Student: The target is a GRAM domain-containing protein from the Asgard group: MFKKKSKIILEKFPEEDIIKKQVGANCFGQESKGLRQIRGNGVLILTDEELFFEYWVPEREIHIPIKSINAIEKTKWHLKKTKGRPLLKVNYFNDEGEEDSIAWWVNDVQEWVNVLERKILSS

The starting minibinder is: DEYEYELYGFYEFVEQLKQGLKYLEENKEEFVGNPDAFKEFVFSVPGMPIEELTEAQLKALNAFRGKAEEILEQ

Predicted complex (target, then binder):
Amino acid sequence: MFKKKSKIILEKFPEEDIIKKQVGANCFGQESKGLRQIRGNGVLILTDEELFFEYWVPEREIHIPIKSINAIEKTKWHLKKTKGRPLLKVNYFNDEGEEDSIAWWVNDVQEWVNVLERKILSS
Amino acid sequence: DEYEYELYGFYEFVEQLKQGLKYLEENKEEFVGNPDAFKEFVFSVPGMPIEELTEAQLKALNAFRGKAEEILEQ
Repeated sequence: MFKKKSKIILEKFPEEDIIKKQVGANCFGQESKGLRQIRGNGVLILTDEELFFEYWVPEREIHIPIKSINAIEKTKWHLKKTKGRPLLKVNYFNDEGEEDSIAWWVNDVQEWVNVLERKILSS
Repeated sequence: DEYEYELYGFYEFVEQLKQGLKYLEENKEEFVGNPDAFKEFVFSVPGMPIEELTEAQLKALNAFRGKAEEILEQ
């Protein structure tokens, strides 16, 4: 369980800026990236400005500005994959200006949904 | 094309394993004398559970495990 890597990732953000985090979130991939993606583990971080995810391996950052998010959902399926448990799904406009989506397995999906919905409503 | 989908997924899977080996080589001190930490690391590198792997991915995972054990023995 990539302890040193997770610490380095978390240290990219001042502790006071982190609204919610999960070490060991499992990313199902971004819809716009197509068939090249497999699931990957990493760290999910919510701040006032963005929902941020970084894979443990290979190192890859995903930045989703809060302003770009248009819907938060619970779903069991993403990119034809499932873990048999609800996933946190975020619908947003990506850097290309296209509609996109991304999903994660997280420990408490409903809590993530609640916090994110409050954040996008206050933006 | 489903064949292209599987081919691209395999390359990304192998890249996950290669980056996992790199992490292990650079951070051996986290794992030497700590078999539980090593086991958790091995299961954490692939983002997919074993029952979801193709035969090709499973073969690559087994090669990764062997290489990881060799690295720790150095």

All structures and binding effects here, however plausible, are computed rather than measured.

Does the binder with Tyr23 to Asp and Ser44 to Ile bind better or worse than the starting design?

Tutor: Worse; predicted binding drops, so the start remains the parent, the design each trial builds on. Binder Tyr23 rests against target Phe2, while Ser44 touches target Phe2 and Trp56 and hydrogen-bonds through its backbone to target Asn41. The variant has no reliable placement, and either substitution could be responsible.

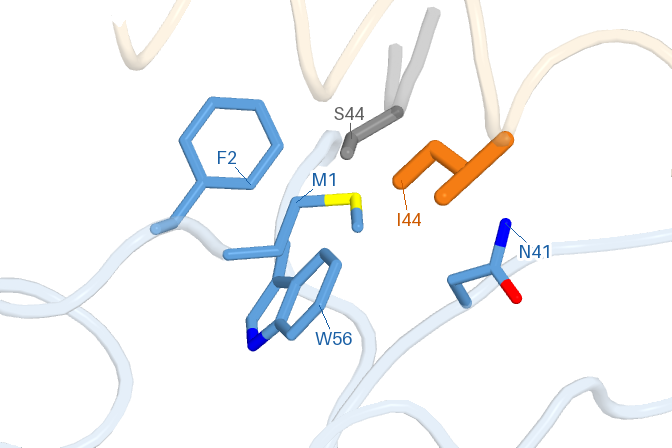
Ser44 to Ile, with the old side chain gray, the new one orange, and target Met1, Phe2, Asn41 and Trp56 blue. Only one of the repeated predictions is pictured each time, with dashes for its possible hydrogen bonds; only those that persist from model to model count as bonds in the text.

Student: With Gln16 to Arg and Pro49 to Asp, would the binder lose grip?

Tutor: No, its predicted grip tightens, and this becomes the parent. In the first helix, Arg16 keeps glutamine's contact with target Ile38 and hydrogen bond to the target's Arg39 backbone, and adds target Val57. In the loop, Pro49 only grazes target Arg39, whereas Asp49 forms salt bridges with target Arg39 and Lys83. Charge pairing plausibly helps, though neither substitution is tried alone.

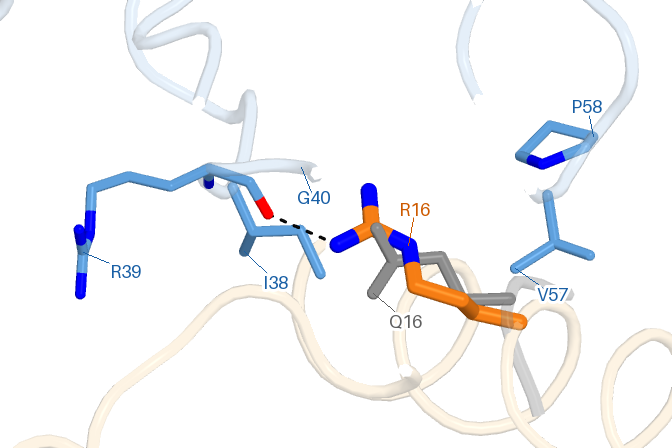
Gln16 to Arg, with target Ile38, Arg39, Val57 and Pro58.

Student: Does binding get worse or better with Tyr23 to Asn and Phe41 to Val?

Tutor: Much worse, the predictions say. The parent's two rings, one from each helix, meet target Phe2, and Tyr23 also touches target Lys5. No dependable complex emerges, perhaps because smaller side chains leave the target's ring poorly covered.

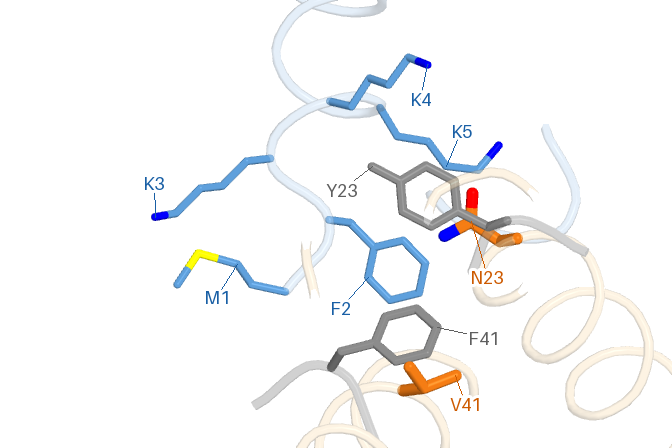
Tyr23 to Asn and Phe41 to Val, with target Met1 through Lys5.

Student: Judge Met48 to Leu with Glu52 to Trp: does binding drop?

Tutor: Yes, predicted binding drops sharply. In the parent's loop, Met48 lies against target Ile38 and Glu52 pairs with target Arg39. Tryptophan cannot make that salt bridge, and branched leucine may fit differently from flexible methionine, but the variant's contacts are uncertain.

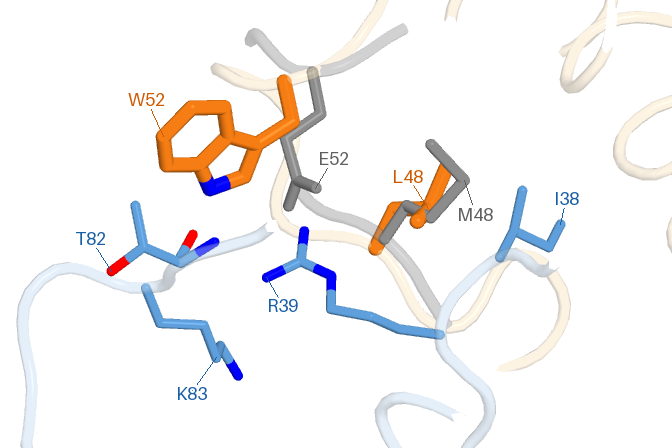
Met48 to Leu and Glu52 to Trp, with target Ile38, Arg39 and Lys83.

Student: Should I expect Glu30 to Gln and Phe41 to Leu to leave binding intact?

Tutor: Expect a large change for the worse. Binder Glu30 lies against target Lys3 and Lys4 and hydrogen-bonds to their backbone, while Phe41 meets target Phe2. The variant finds no convincing position; losing the charge, the ring or both could explain it.

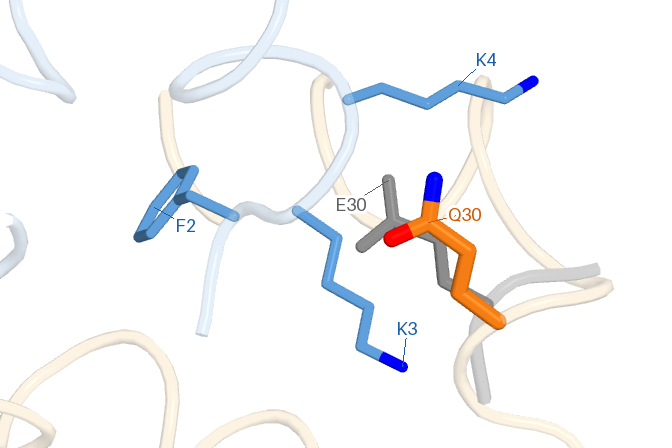
Glu30 to Gln, laid onto the parent's pose, with target Phe2, Lys3 and Lys4.

Student: Is binding impaired by Ser44 to Leu alone?

Tutor: Yes, it is predicted to be impaired. In the second helix, Leu44 keeps serine's backbone bond to target Asn41 and contact with target Trp56, and even adds target Met1. These contacts don't explain the loss, though the earlier isoleucine variant also fits a preference for something small.

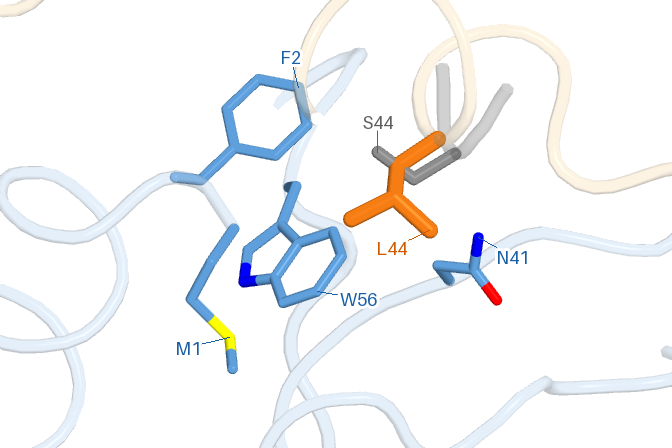
Ser44 to Leu, with target Met1, Phe2, Asn41 and Trp56.

Student: I'm considering ordering Gln19 to Phe with Gly47 to Ser. Does it bind better or worse than the parent?

Tutor: Far worse; computed binding drops, with no clear bound arrangement. Binder Gln19 touches target Val57, and the Gly47 backbone hydrogen-bonds to target Asn26. The loop may need glycine's backbone freedom, or phenylalanine may be too bulky.

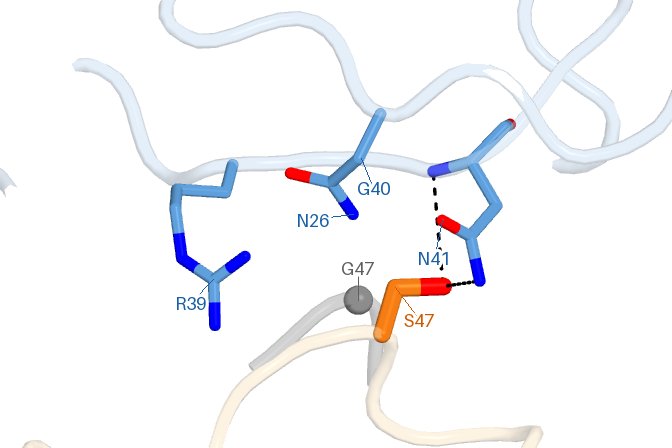
Gly47 to Ser, with target Asn26, Arg39, Gly40 and Asn41.

Student: Would Glu12 to Val with Gly47 to Asn lose grip?

Tutor: Yes, its modelled grip loosens greatly. The parent's Glu12 touches target Ile38 and its Gly47 bonds to target Asn26, but the variant cannot be placed reliably. Suspicion again falls on replacing glycine, although both glycine trials carry another substitution.

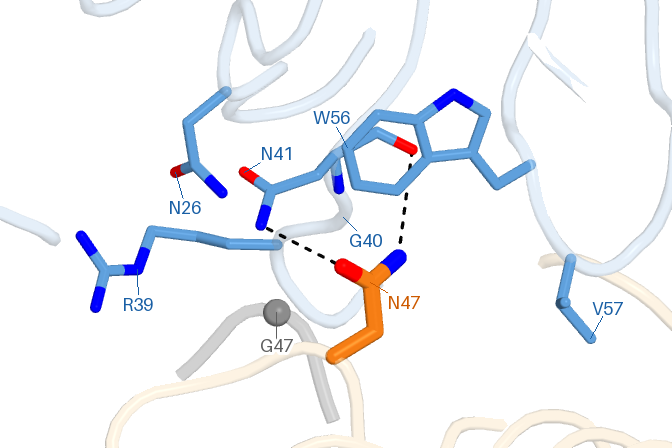
Gly47 to Asn, with target Asn26, Arg39, Asn41 and Trp56.

Student: Is binding worse or better with Glu30 to His and Ala37 to Leu?

Tutor: Much worse, going by the prediction. Histidine may be a poor stand-in for Glu30's bonds to the backbone of target Lys3 and Lys4. Binder Ala37 just brushes target Met1, where leucine might crowd. Without a trustworthy structure, both remain guesses.

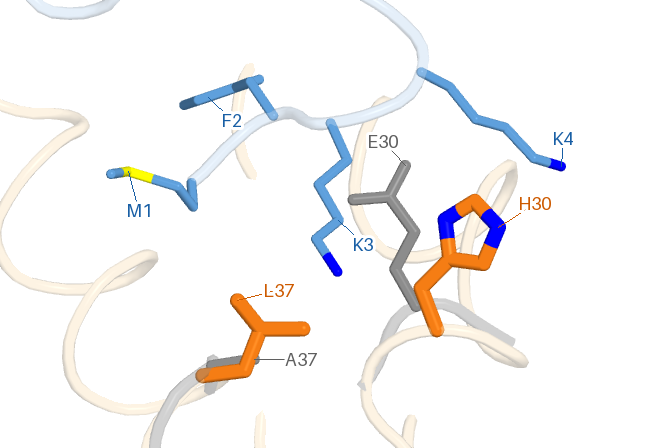
Glu30 to His and Ala37 to Leu, laid onto the parent's pose, with target Met1 through Lys4.

Student: Judge Gly9 to Arg: does binding drop?

Tutor: No, predicted binding climbs steeply, making this the parent. Gly9, in the first helix, hardly reaches target Arg36 and Ile38. Arginine lies along target Arg36, Gln37 and Ile38 and hydrogen-bonds to the backbone of target Leu35. Its long stem probably fills empty space while its tip finds a carbonyl.

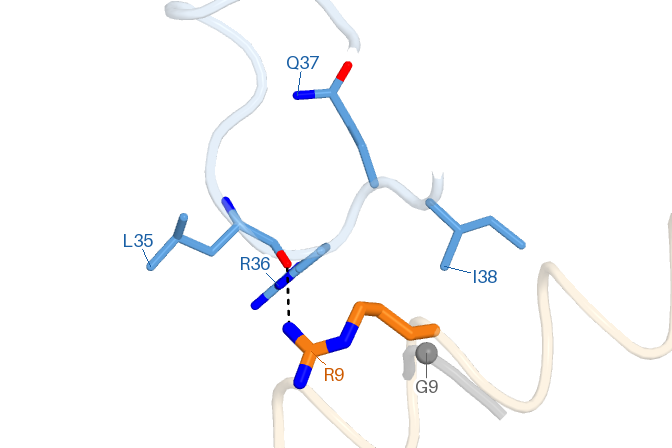
Gly9 to Arg, with target Leu35, Arg36, Gln37 and Ile38.

Student: Should Arg16 to Tyr with Tyr23 to Glu leave binding intact, or change it?

Tutor: Change it, with a large predicted loss. Binder Arg16 touches target Ile38 and Val57 and bonds to the target backbone at Arg39 and Val57. Binder Tyr23 covers target Phe2 and Lys5 and bonds to the target's Lys4 backbone. Disturbing both patches may be why no settled complex appears.

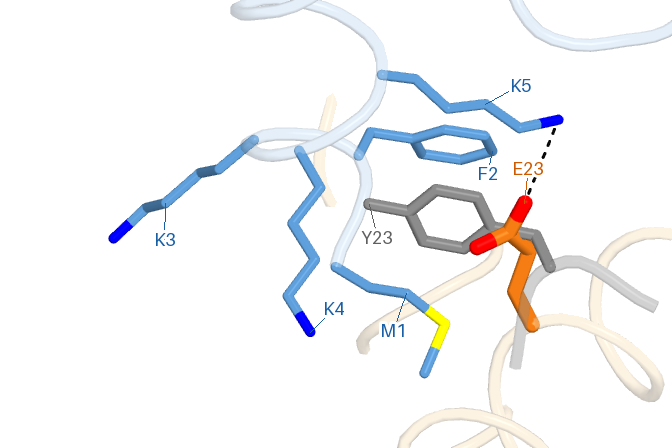
Tyr23 to Glu, with target Met1 through Lys5.

Student: Is binding impaired by Gly20 to Met?

Tutor: Yes, severely, in the prediction. Gly20 skims target Val57, and methionine only skims that and target Phe2. Elsewhere, binder Glu12 gains a bond to the target's Ile38 backbone and Ser44 reaches target Met1, but Tyr23 and Glu30 lose their bonds to target Lys4, and Ser44 its bond to target Asn41. The added bulk seems to shift the whole fit.

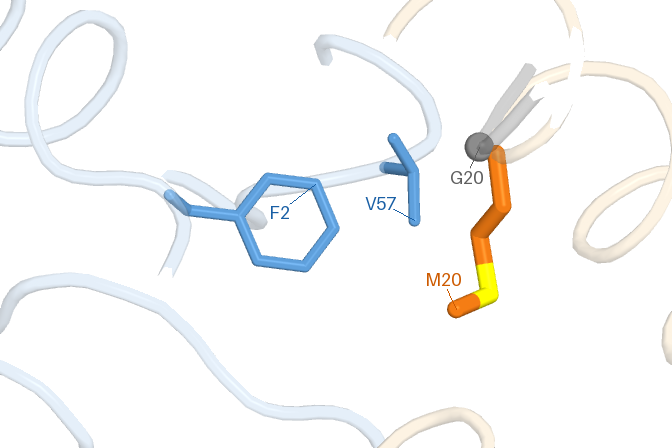
Gly20 to Met, with target Phe2 and Val57.

Student: Does Arg9 to Lys with Phe41 to Leu bind better or worse than the parent?

Tutor: Far worse; predicted binding drops, leaving the placement unresolved. Lysine keeps the charge but may miss arginine's bond to target Leu35, and leucine offers target Phe2 no ring. Every variant replacing Phe41 fares badly, though none isolates it.

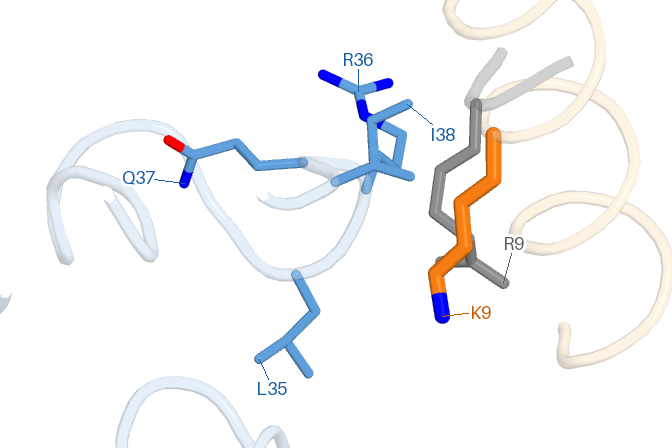
Arg9 to Lys, with target Leu35 through Ile38.

Student: Would Glu12 to Tyr loosen the grip?

Tutor: Yes, the computed grip loosens. Glu12 lies against target Ile38, whereas tyrosine leans on target Arg36 instead. That suggests Ile38 is the more useful partner for this position.

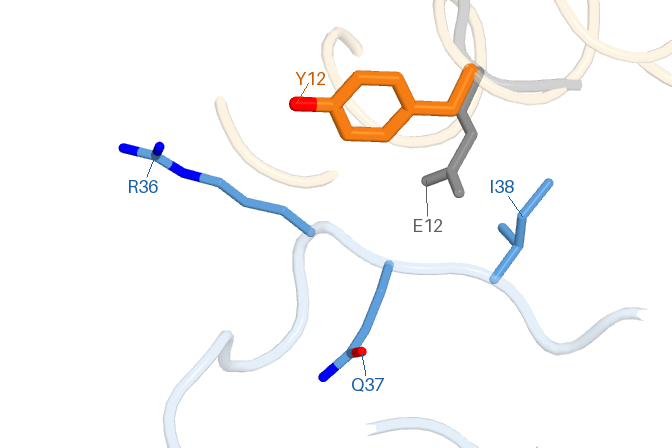
Glu12 to Tyr, with target Arg36, Gln37 and Ile38.

Student: Does binding get worse or better with Glu12 to Leu and Glu29 to Asp?

Tutor: Better, by prediction, and both pass into the parent. Leu12 keeps contact with target Ile38 and adds target Gln37, although binder Arg9 lets go of target Arg36. Asp29 retains glutamate's salt bridge with target Lys4. A nonpolar leucine should suit an isoleucine neighbor, but the credit belongs to the pair.

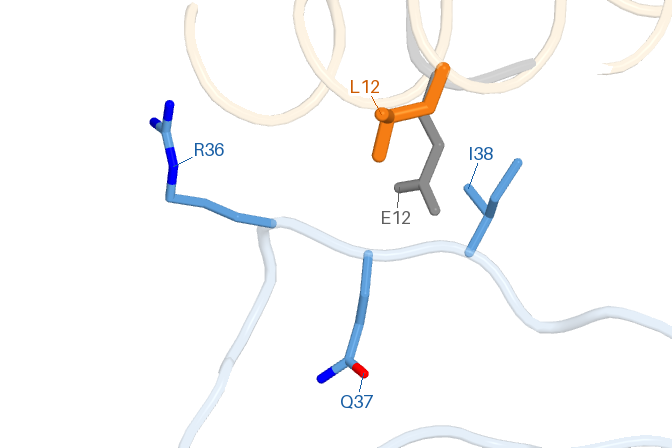
Glu12 to Leu, with target Arg36, Gln37 and Ile38.

Student: Judge Glu30 to Pro: does binding drop?

Tutor: Yes, modelled binding drops steeply, and no credible complex remains. Proline cannot reproduce glutamate's side-chain bonding to the backbone of target Lys3 and Lys4, and it may also distort the binder's first helix.

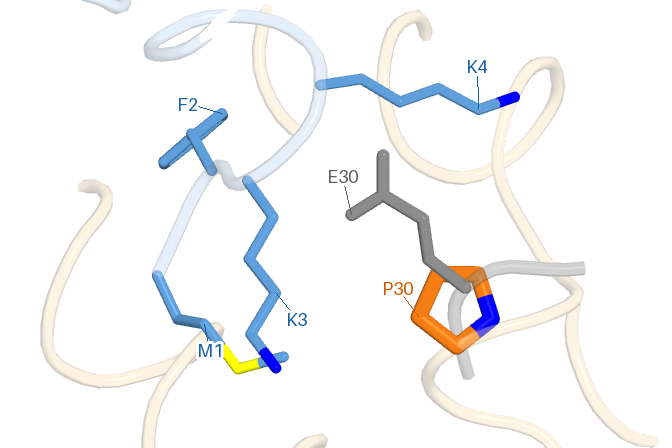
Glu30 to Pro, with target Met1 through Lys4.

Student: Should I expect Gln19 to Ala and Phe31 to Tyr to leave binding intact?

Tutor: Expect a change for the better; this becomes the parent. Ala19 touches target Val57 and Pro58, as glutamine does. Phe31 has no consistent target contact, but Tyr31 rests on target Met1 and bonds to its backbone, presumably through the added hydroxyl. Binder Ala37 and Glu40 also engage Met1, while Arg16 and Ser44 lose bonds to the target backbone at Val57 and Met1, respectively. Either substitution could drive the gain.

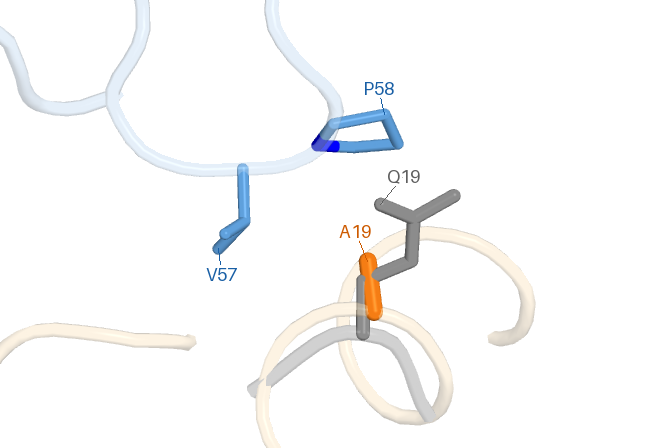
Gln19 to Ala, with target Val57 and Pro58.

Student: Is binding impaired by Arg9 to Glu?

Tutor: Yes, predicted binding is badly impaired. Glutamate still touches target Ile38 but loses target Gln37 and the bond to the target's Leu35 backbone, probably because a carboxylate cannot donate to a carbonyl. Binder Tyr5 and Met48 also lose contact with target Arg36 and Ile38, respectively, and Tyr23 loses its bond to target Lys4.

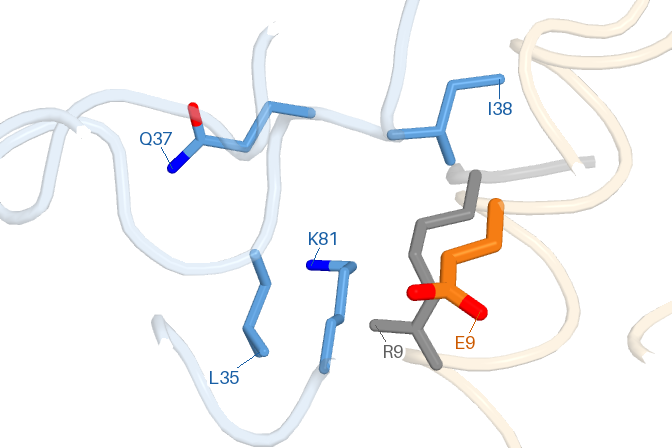
Arg9 to Glu, with target Leu35, Gln37, Ile38 and Lys81.

Student: Which design is best overall?

Tutor: The one carrying Gly9 to Arg, Glu12 to Leu, Gln16 to Arg, Gln19 to Ala, Glu29 to Asp, Phe31 to Tyr and Pro49 to Asp. It is predicted to bind far better than the start, with a confidently modelled interface: DEYEYELYRFYLFVERLKAGLKYLEENKDEYVGNPDAFKEFVFSVPGMDIEELTEAQLKALNAFRGKAEEILEQ

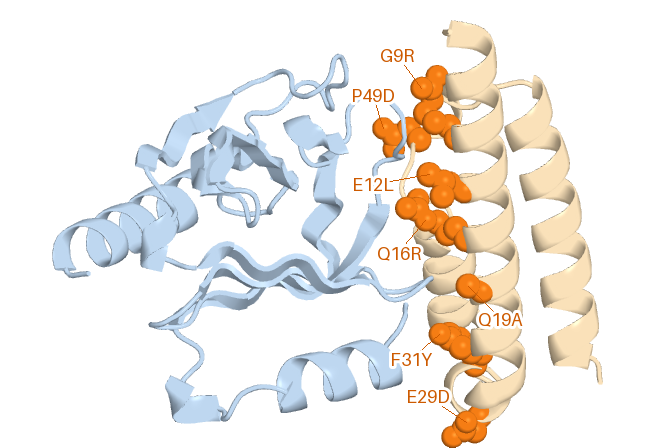
The final complex, with the target pale blue, the binder pale orange and side chains that differ from the start as orange spheres.

Student: What does this target want from a binder?

Tutor: The predictions favor covering its exposed nonpolar side chains while hydrogen-bonding to the nearby backbone. Along target Leu35 through Arg39, they favor long hydrogen-bond donors at binder positions 9 and 16, with leucine at 12; Arg9 has the clearest individual support. Alanine at 19 suffices against target Val57 and Pro58.

Around target Met1 and Phe2, they favor the binder's aromatic Tyr23, Tyr31 and Phe41, with acidic Asp29 and Glu30 beside target Lys4. In the binder's loop, they favor Met48 against target Ile38, and acids at 49 and 52 facing the positive patch of target Arg39 and Lys83.

They disfavor glutamate at binder position 9, tyrosine at 12, proline at 30, and bulk at 20 or 44. Keeping Gly47 and the rings around target Phe2 also looks prudent, though that evidence comes only from paired substitutions.